# Editing a nanobody against a plasmid stabilization protein

The target, a plasmid stabilization system protein from Pseudomonadota: MVLAPRALADLKRLTDFLLQADAPATAAETLPILQSGFAVLREHPLIGRKVEHDLRELVISRGRTGCVALYDYDAGRDVVVVLAVRHRREGG

The starting nanobody: DVQLVESGGGLVQPGGSLRLSCAASGRTSSIYLSGWFRQAPGKEREFIGAILGSDGVTYYALSEKGRFTISRDNSKNTLYLQMNSLRPEDTAVYYCAAHLEGEKSRYLDFAYWGQGTLVTVSS

Structure prediction before any mutation:
């Protein structure tokens, strides 16, 4: 599994924003939720729904906290490339 | 080894709701990942979503935002699928499936499956 530069920047931005917004509990939950999702992607690279350009999306949630990962799976190399991550706002 | 038994399927009108249950027995404490699939007539099996055994994080492939919710009651060893705002295209046989800690399972080829429960959404 590989994190593209955009996905790494997204992780840093999400964590920093939540800490600055005085939401330390939400920030503390977000990274472990994503780490669980990345582990599942490693084991089940087809778990996400196909979207445009043969990319896939996986919705990852616990309670009202959630994230969406955009990724590509290169079956020839058996590599998952995480392209972007975003936080999913509850209450919608 | 685990055994999985689905229940709760039936006939429901469009816009209705239904909760499916999957009772697990056997080595249930070893479940790593469990979840729901469905297969409509003439279509390939479709992954709906799953829940992680260790921390209860849920994963969804279907983008039907807020319509389907996966939950688990560990005291009853039961997995649930709550389906709301049902549509005719949700008509399918619904299966629960699991794979255990230490098992190799890729491409959603889970080792343990229930026999399925039929959901029909029709006026």
């Amino acid at each position: 599994m590989v994190l593209a530069p955009r996905a790494l920047a997204d992780l840093k931005r999400l964590t920093d924003f939540l800490l600055q917004a005085d939401a330390p509990a939400t920030a503390a939950e977000t990274l472990p939720i994503l780490q669980s999702g990345f582990a599942v992607l490693r084991e089940h690279p087809l778990i996400g729904r196909k979207v445009e350009h043969d990319l896939r999306e996986l919705v990852i949630s616990r309670g009202r906290t959630g994230c969406v990962a955009l990724y590509d799976y290169d079956a020839g190399r058996d590599v998952v490339v995480v392209l972007a991550v975003r936080h999913r706002r509850e209450g919608g | 080894d685990v055994q999985l038994v689905e229940s709760g399927g039936g006939l429901v009108q469009p816009g209705g709701s239904l909760r499916l249950s999957c009772a697990a027995s056997g080595r249930t404490s070893s479940i790593y990942l469990s979840g729901w699939f469905r297969q409509a007539p003439g279509k390939e099996r479709e992954f709906i979503g799953a829940i992680l055994g260790s921390d209860g994080v849920t994963y969804y492939a279907l983008s039907e935002k807020g319509r389907f919710t996966i939950s688990r009651d560990n005291s009853k060893n039961t997995l649930y699928l709550q389906m709301n705002s049902l549509r005719p295209e949700d008509t399918a046989v619904y299966y629960c499936a699991a794979h255990l800690e230490g098992e190799k399972s890729r491409y959603l080829d889970f080792a343990y499956w229930g026999q399925g429960t039929l959901v029909t959404v029709s006026s």

The site combined helical target residues such as Val40 and Glu43, the His44–Ile47 loop, and strand residues Leu58–Arg62, Tyr73 and Asp78. The binder's CDR2 lay along the Leu58–Arg62 strand, while CDR3 met the loop. Numbering is sequential along each chain and follows no antibody scheme.

All structures and outcomes here were computed, and none was measured.

## Round 1: Leu52Thr, Arg106Ile, Leu108Ile

The starting design was our first incumbent. Its Leu52 grazed the target helix, Arg106 formed a salt bridge with target Asp78, and Leu108 rested against target His44 and Ile47.

Predicted affinity fell sharply, and no reliable pose emerged. Losing the charge pair may have contributed.

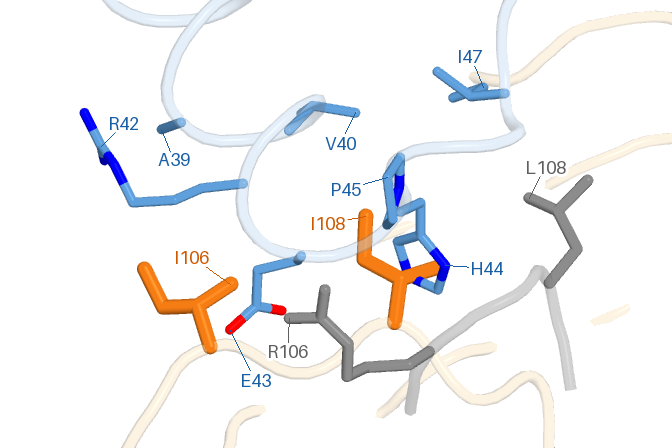
Arg106Ile and Leu108Ile overlaid on the incumbent's pose near target Arg42, His44 and Ile47, with old side chains gray, new ones orange and target residues blue. Here and below, any dashes link polar atoms that lie close in one sampled model; a bond that most other predictions lack is treated as absent in the text.

## Round 2: Tyr32His, Tyr59Gln, Ser105Leu

Tyr32 brushed target Glu43, Tyr59 lay between the target's helix and strand, and Ser105's backbone hydrogen-bonded to target His44.

The prediction came out about level, so the incumbent stayed. His32 hydrogen-bonded to target Glu43. Gln59 touched target Val40, Ile47 and Leu58, but neither it nor Leu105 kept its predecessor's hydrogen bond. Gains and losses perhaps cancelled.

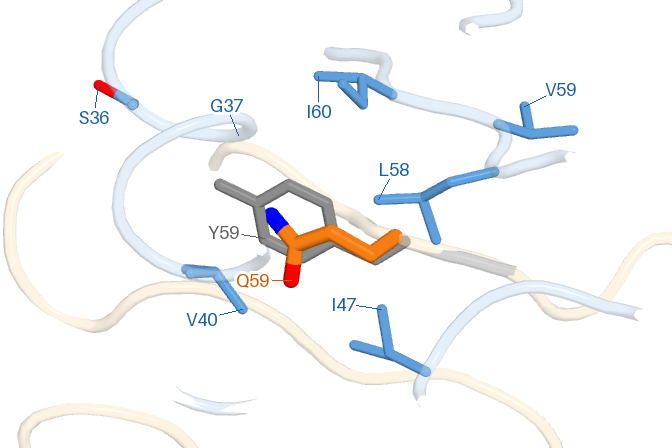
Tyr59Gln among target Val40, Ile47, Leu58 and Ile60.

## Round 3: Val57Trp, Thr58Gln, His99Lys

Val57 leaned on target Arg62, Thr58 hydrogen-bonded to target Ser61, and His99 skimmed target Glu43 and His44.

The calculation strongly disfavored this variant and could not place it with confidence. Longer side chains may have disturbed the strand pairing.

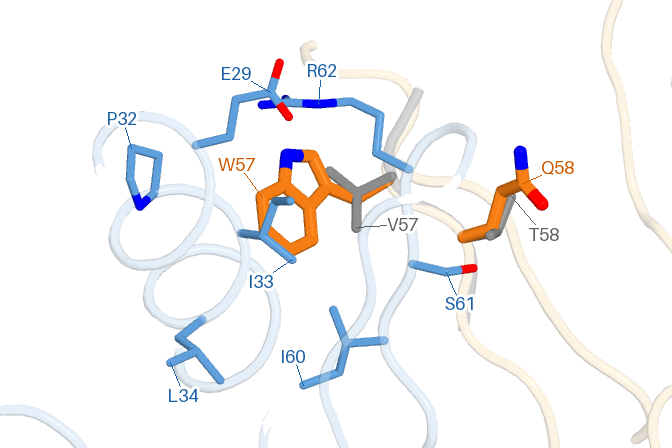
Val57Trp and Thr58Gln overlaid on the incumbent's pose near target Ile33, Ser61 and Arg62.

## Round 4: Val57Ile, Leu108Phe, Phe110Met

Val57 touched target Arg62, while Leu108 and Phe110 both sat against target His44.

This was a much poorer predicted binder, with no dependable pose. All three positions stayed hydrophobic, suggesting that shape mattered too.

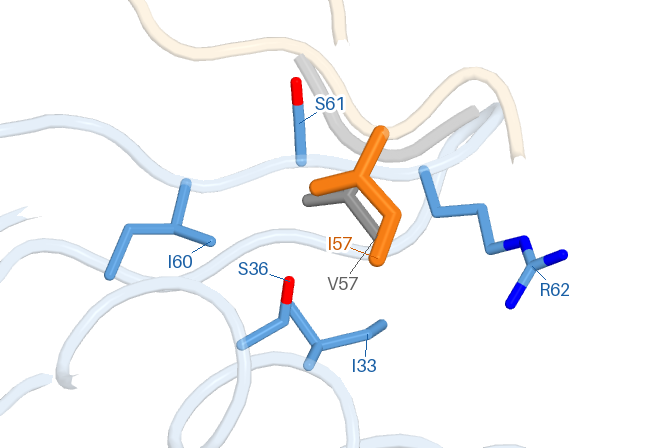
Val57Ile near target Ile33, Ser36 and Arg62.

## Round 5: Asp55Asn, Ser105Ala, Tyr107Gly

Asp55 and Ser105 hydrogen-bonded to target Ser36 and His44, respectively. Tyr107 covered target Pro45, Leu46 and Tyr73.

The variant came out behind in the prediction. Its placement was too uncertain for contacts to explain why.

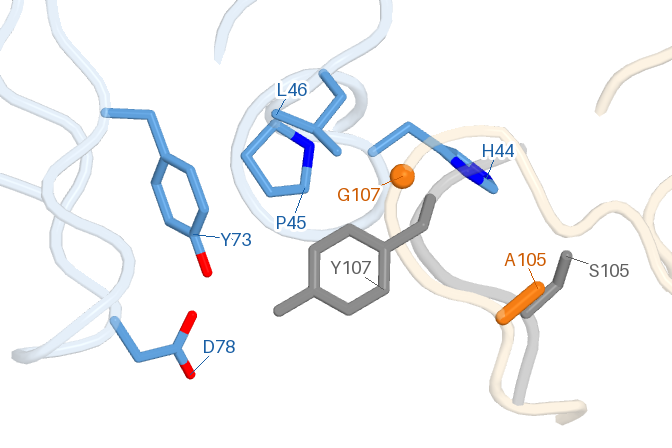
Tyr107Gly and Ser105Ala near target His44, Pro45, Leu46 and Tyr73.

## Round 6: Val57Thr, Tyr107Gly, Ala111Gly

Val57 met target Arg62, Tyr107 lay on the patch around target Pro45, and Ala111 had no lasting contact.

Predicted affinity rose sharply, and all three edits entered the new incumbent. Thr57 still touched target Arg62. Gly107's backbone hydrogen-bonded to target Glu43 and His44, and binder His99 also bonded to that histidine. Removing the ring may have let CDR3 settle closer, but Tyr107Gly also appeared in round 5, so the accompanying edits evidently mattered.

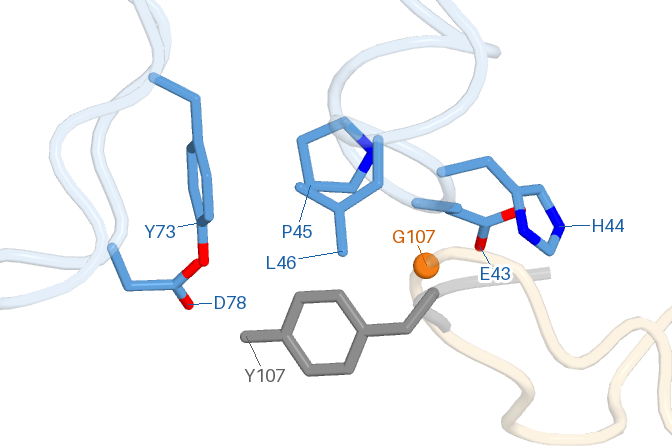
Tyr107Gly near target Glu43, His44, Pro45 and Tyr73.

## Round 7: Thr57Ile, Ser105Tyr, Gly107Lys

Thr57 rested on target Arg62. Ser105 now only grazed target Glu43 and His44, which Gly107 held through its backbone.

The calculation strongly favored this trio, and the variant became the incumbent. Lys107 kept the backbone bonds and also lay across target Pro45, Leu46 and Tyr73. Ile57 reached target Pro32, while Tyr105 made little contact. Lysine's long, flexible hydrocarbon stem plausibly restored packing without displacing the backbone, though no edit was tested alone.

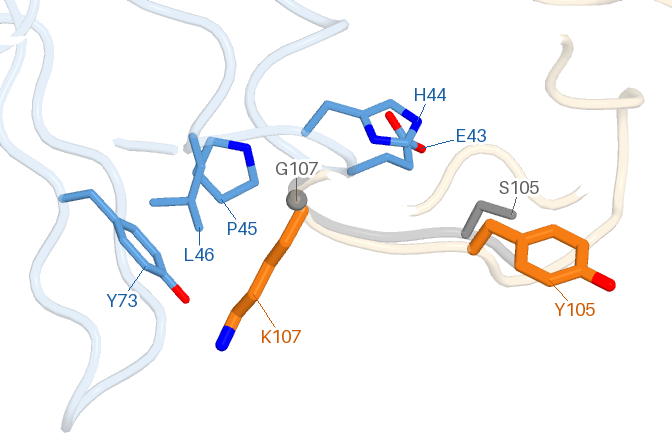
Gly107Lys and Ser105Tyr near target Glu43, His44, Pro45, Leu46 and Tyr73.

## Round 8: Tyr32Arg, Thr58Pro, Tyr59Asp

Tyr32 now hydrogen-bonded to target Glu43, Thr58 paired with target Ser61, and Tyr59 nestled against target Gly37, Val40, Leu58 and Ile60.

The variant finished far behind in the prediction, without a credible pose. Proline lacks the backbone NH used in strand pairing, and aspartate suits a hydrophobic patch poorly. Either could have been responsible.

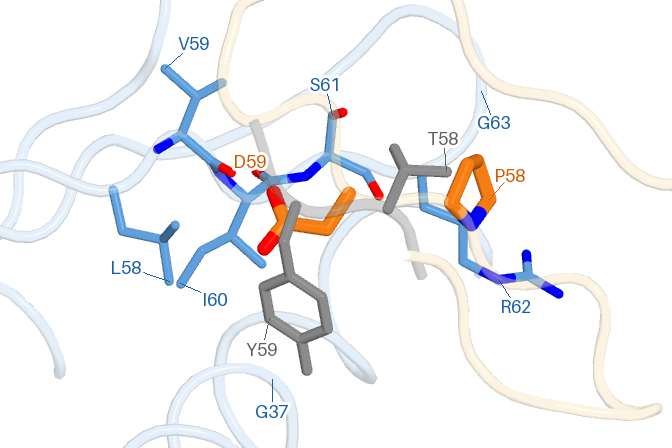
Tyr59Asp and Thr58Pro overlaid on the incumbent's pose near target Gly37, Leu58, Ile60 and Ser61.

## Round 9: Lys104Ala, Lys107Gly, Asp109Asn

Lys104 had no steady partner, Lys107 covered target Pro45, Leu46 and Tyr73, and Asp109 brushed target His44.

Predicted affinity fell. Gly107 preserved the backbone bonds but gave up the packing, a likely source of the loss.

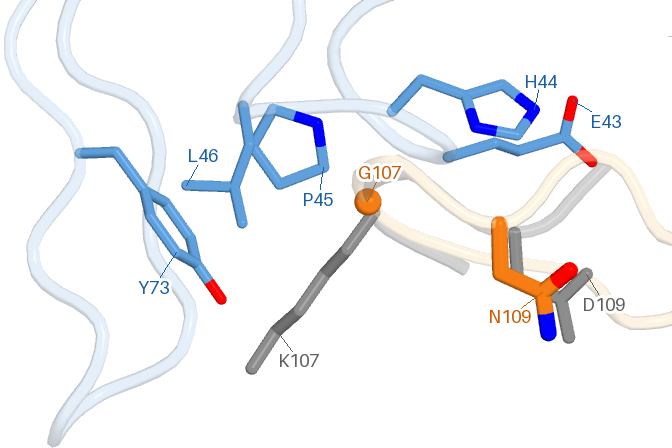
Lys107Gly and Asp109Asn near target His44, Pro45, Leu46 and Tyr73.

## Round 10: Tyr32Arg, Asp55Trp, Arg106Tyr

Tyr32 bonded to target Glu43, and Asp55's backbone to target Arg62. Arg106 paired its charge with target Asp78.

The result was a far poorer predicted binder. Yet Arg32 formed a salt bridge with target Glu43, Trp55 kept the backbone bond, and Tyr106 hydrogen-bonded to target Tyr73 and Asp78. Perhaps those neutral bonds could not replace Arg106's charge.

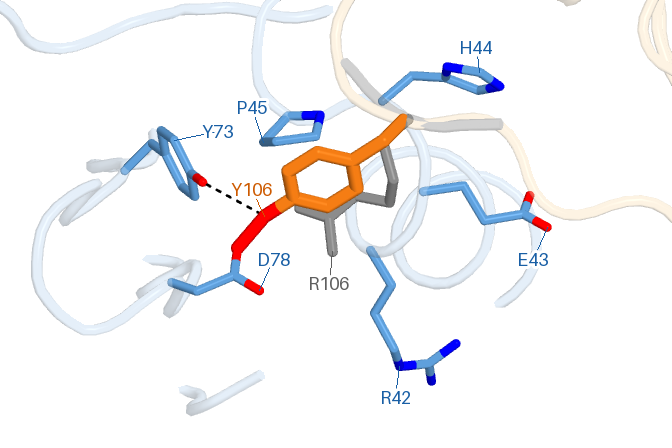
Arg106Tyr near target Pro45, Tyr73 and Asp78.

## Round 11: Leu52Ser, Arg106Tyr, Lys107Gly

Leu52 had no persistent contact, whereas Arg106 engaged target Asp78 and Lys107 the target loop.

The calculation heavily disfavored the combination. Neither Ser52 nor Tyr106 held a contact, and Gly107 lost even the backbone bonds, suggesting that this stretch of CDR3 had loosened.

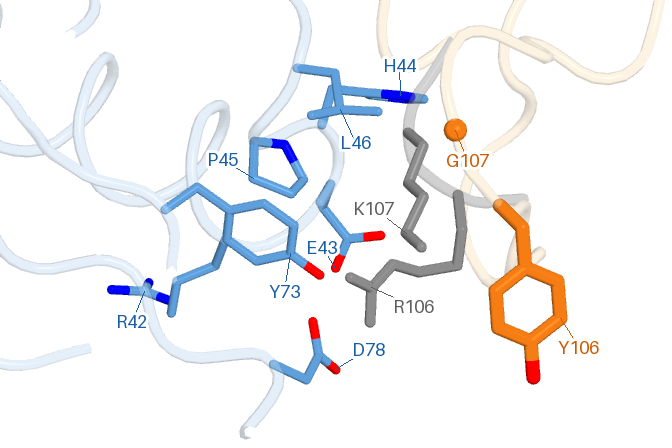
Lys107Gly and Arg106Tyr near target His44, Leu46, Tyr73 and Asp78.

## Round 12: Thr58Gln, Tyr105Thr, Asp109Asn

Thr58 bonded to target Ser61 through both backbone and side chain. Tyr105 and Asp109 lightly touched target His44.

Predicted affinity dropped steeply. Gln58 retained only the backbone pairing, while Thr105 and Asn109 stayed peripheral. Threonine's short hydroxyl side chain and its preference for strands may both have been missed.

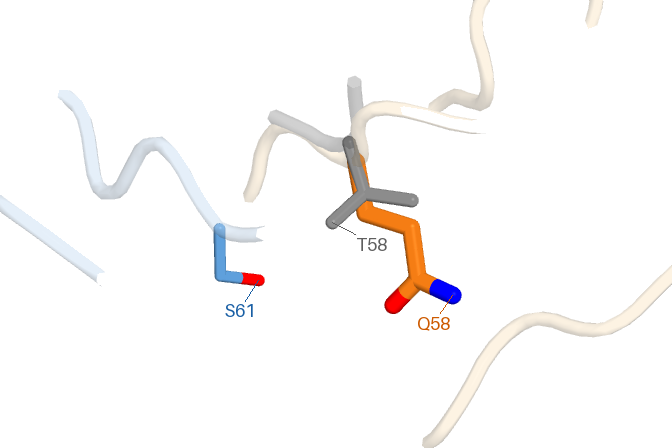
Thr58Gln beside target Ser61.

## Round 13: Tyr32Gln, Tyr59Trp, Phe110Ile

Tyr32 engaged target Glu43, Tyr59 packed near target Val40 and bonded to the target's Gly37 backbone, and Phe110 lay on target His44.

The prediction put this variant far behind and left its pose unresolved. Tryptophan may have been too bulky, or isoleucine a poor substitute for a flat ring against histidine.

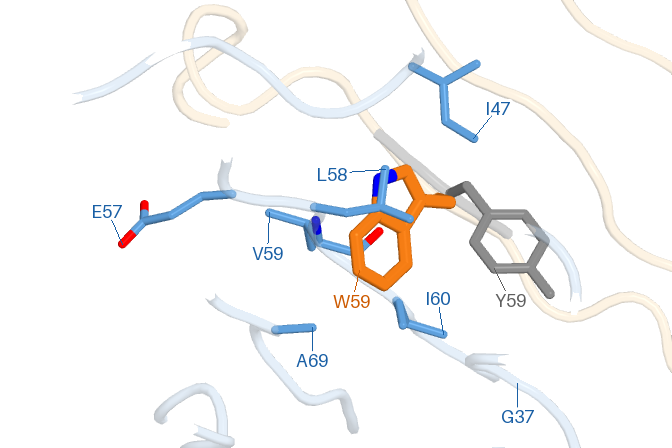
Tyr59Trp overlaid on the incumbent's pose near target Gly37, Ile47, Leu58 and Ile60.

## Round 14: Tyr105Ala, Arg106Tyr, Lys107Gly

Tyr105 skirted target Glu43 and His44, Arg106 met target Asp78, and Lys107 stretched over the target loop.

Predicted binding weakened greatly, with no trustworthy pose. As in round 11, removing the salt bridge and the neighboring packing together was the likely cost.

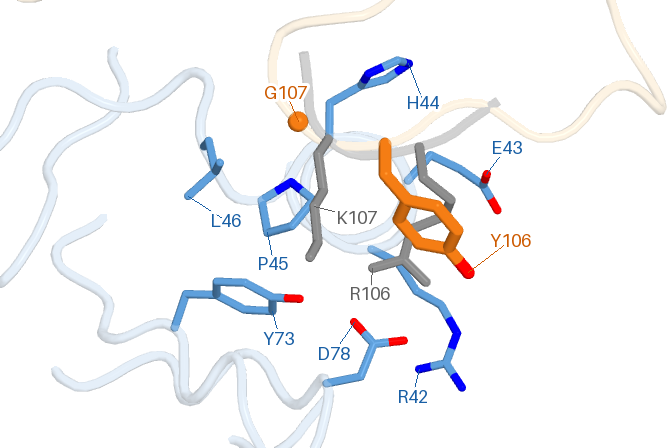
Lys107Gly and Arg106Tyr near target Pro45, Leu46, Tyr73 and Asp78.

## Round 15: Asp55Phe, Tyr105Ser, Arg106Pro

Asp55's backbone bonded to target Arg62, Tyr105 sat at the interface's edge, and Arg106 bridged to target Asp78.

This set was strongly disfavored by the calculation. Phe55 lost the backbone bond, Ser105 stayed marginal, and Pro106 found no steady partner. Both CDR2 and CDR3 probably suffered.

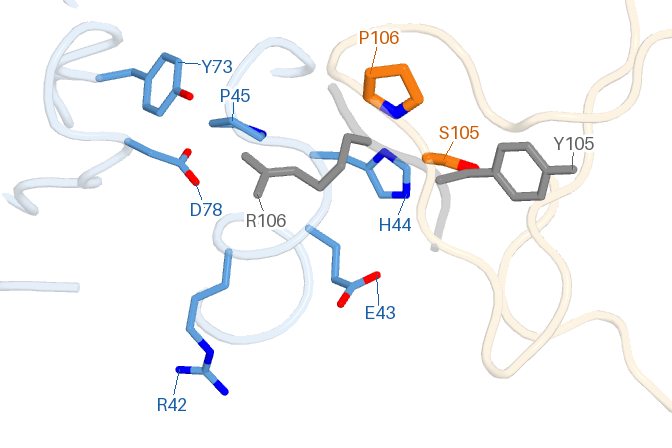
Arg106Pro and Tyr105Ser near target Glu43, His44 and Asp78.

## Round 16: Ile57Thr, Tyr105Ala, Lys107Gly

Ile57 touched target Pro32, Tyr105 grazed target Glu43 and His44, and Lys107 spanned target Pro45, Leu46 and Tyr73.

Predicted affinity fell a long way. Thr57 and Ala105 made only glancing contacts, and Gly107 kept just its backbone bonds. The fall exceeded that of round 9, which shared Lys107Gly, hinting that Ile57 or Tyr105 also contributed.

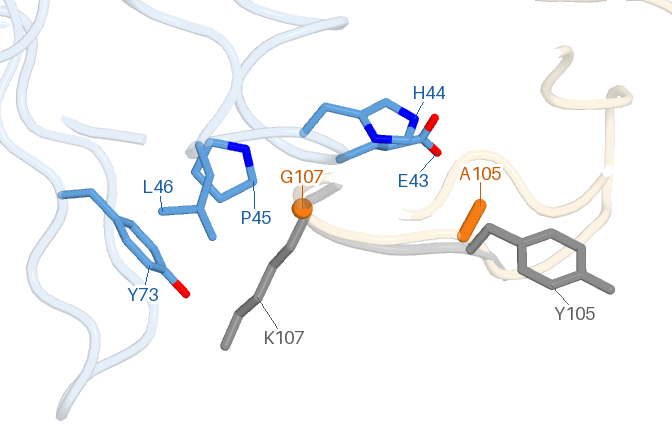
Lys107Gly and Tyr105Ala near target Glu43, His44, Pro45 and Tyr73.

## Val57Ile, Ser105Tyr, Tyr107Lys and Ala111Gly together

The round 7 design was the best overall, far ahead of the start in the prediction.

Its sequence: DVQLVESGGGLVQPGGSLRLSCAASGRTSSIYLSGWFRQAPGKEREFIGAILGSDGITYYALSEKGRFTISRDNSKNTLYLQMNSLRPEDTAVYYCAAHLEGEKYRKLDFGYWGQGTLVTVSS

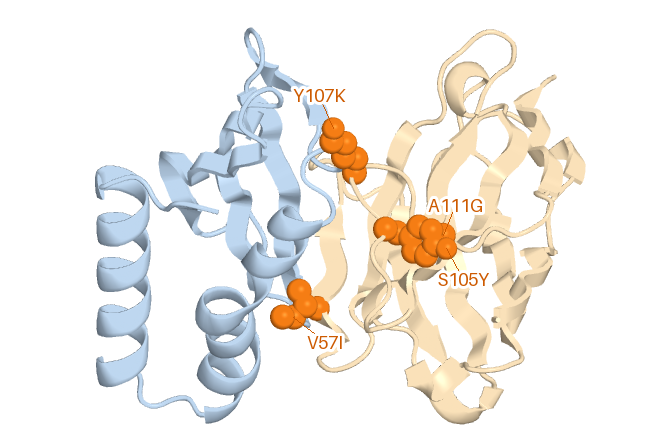
The whole final complex, with the target pale blue, the binder pale orange and side chains that differ from the start as orange spheres.

So what did this target want? Along its strand, the predictions favored backbone pairing through binder Thr58 and Tyr60, with threonine's hydroxyl adding support. They favored a modest hydrophobic residue at binder position 57, and Tyr59 between the target's helix and strand, although glutamine was tolerated there in one combination.

Around the target loop, they favored a positive Arg106 facing target Asp78, and a residue such as Lys107 that could pack against target Pro45, Leu46 and Tyr73 while its backbone bonded to target Glu43 and His44. Binder Tyr32 and His99 added hydrogen bonds, and binder Leu33, Phe47, Leu108 and Phe110 supplied hydrophobic contact.

The predictions argued against replacing binder Arg106, Leu108 or Phe110, against glutamine or proline at binder position 58, and against aspartate or tryptophan at 59. Because edits always came in threes, each of these preferences remained an inference.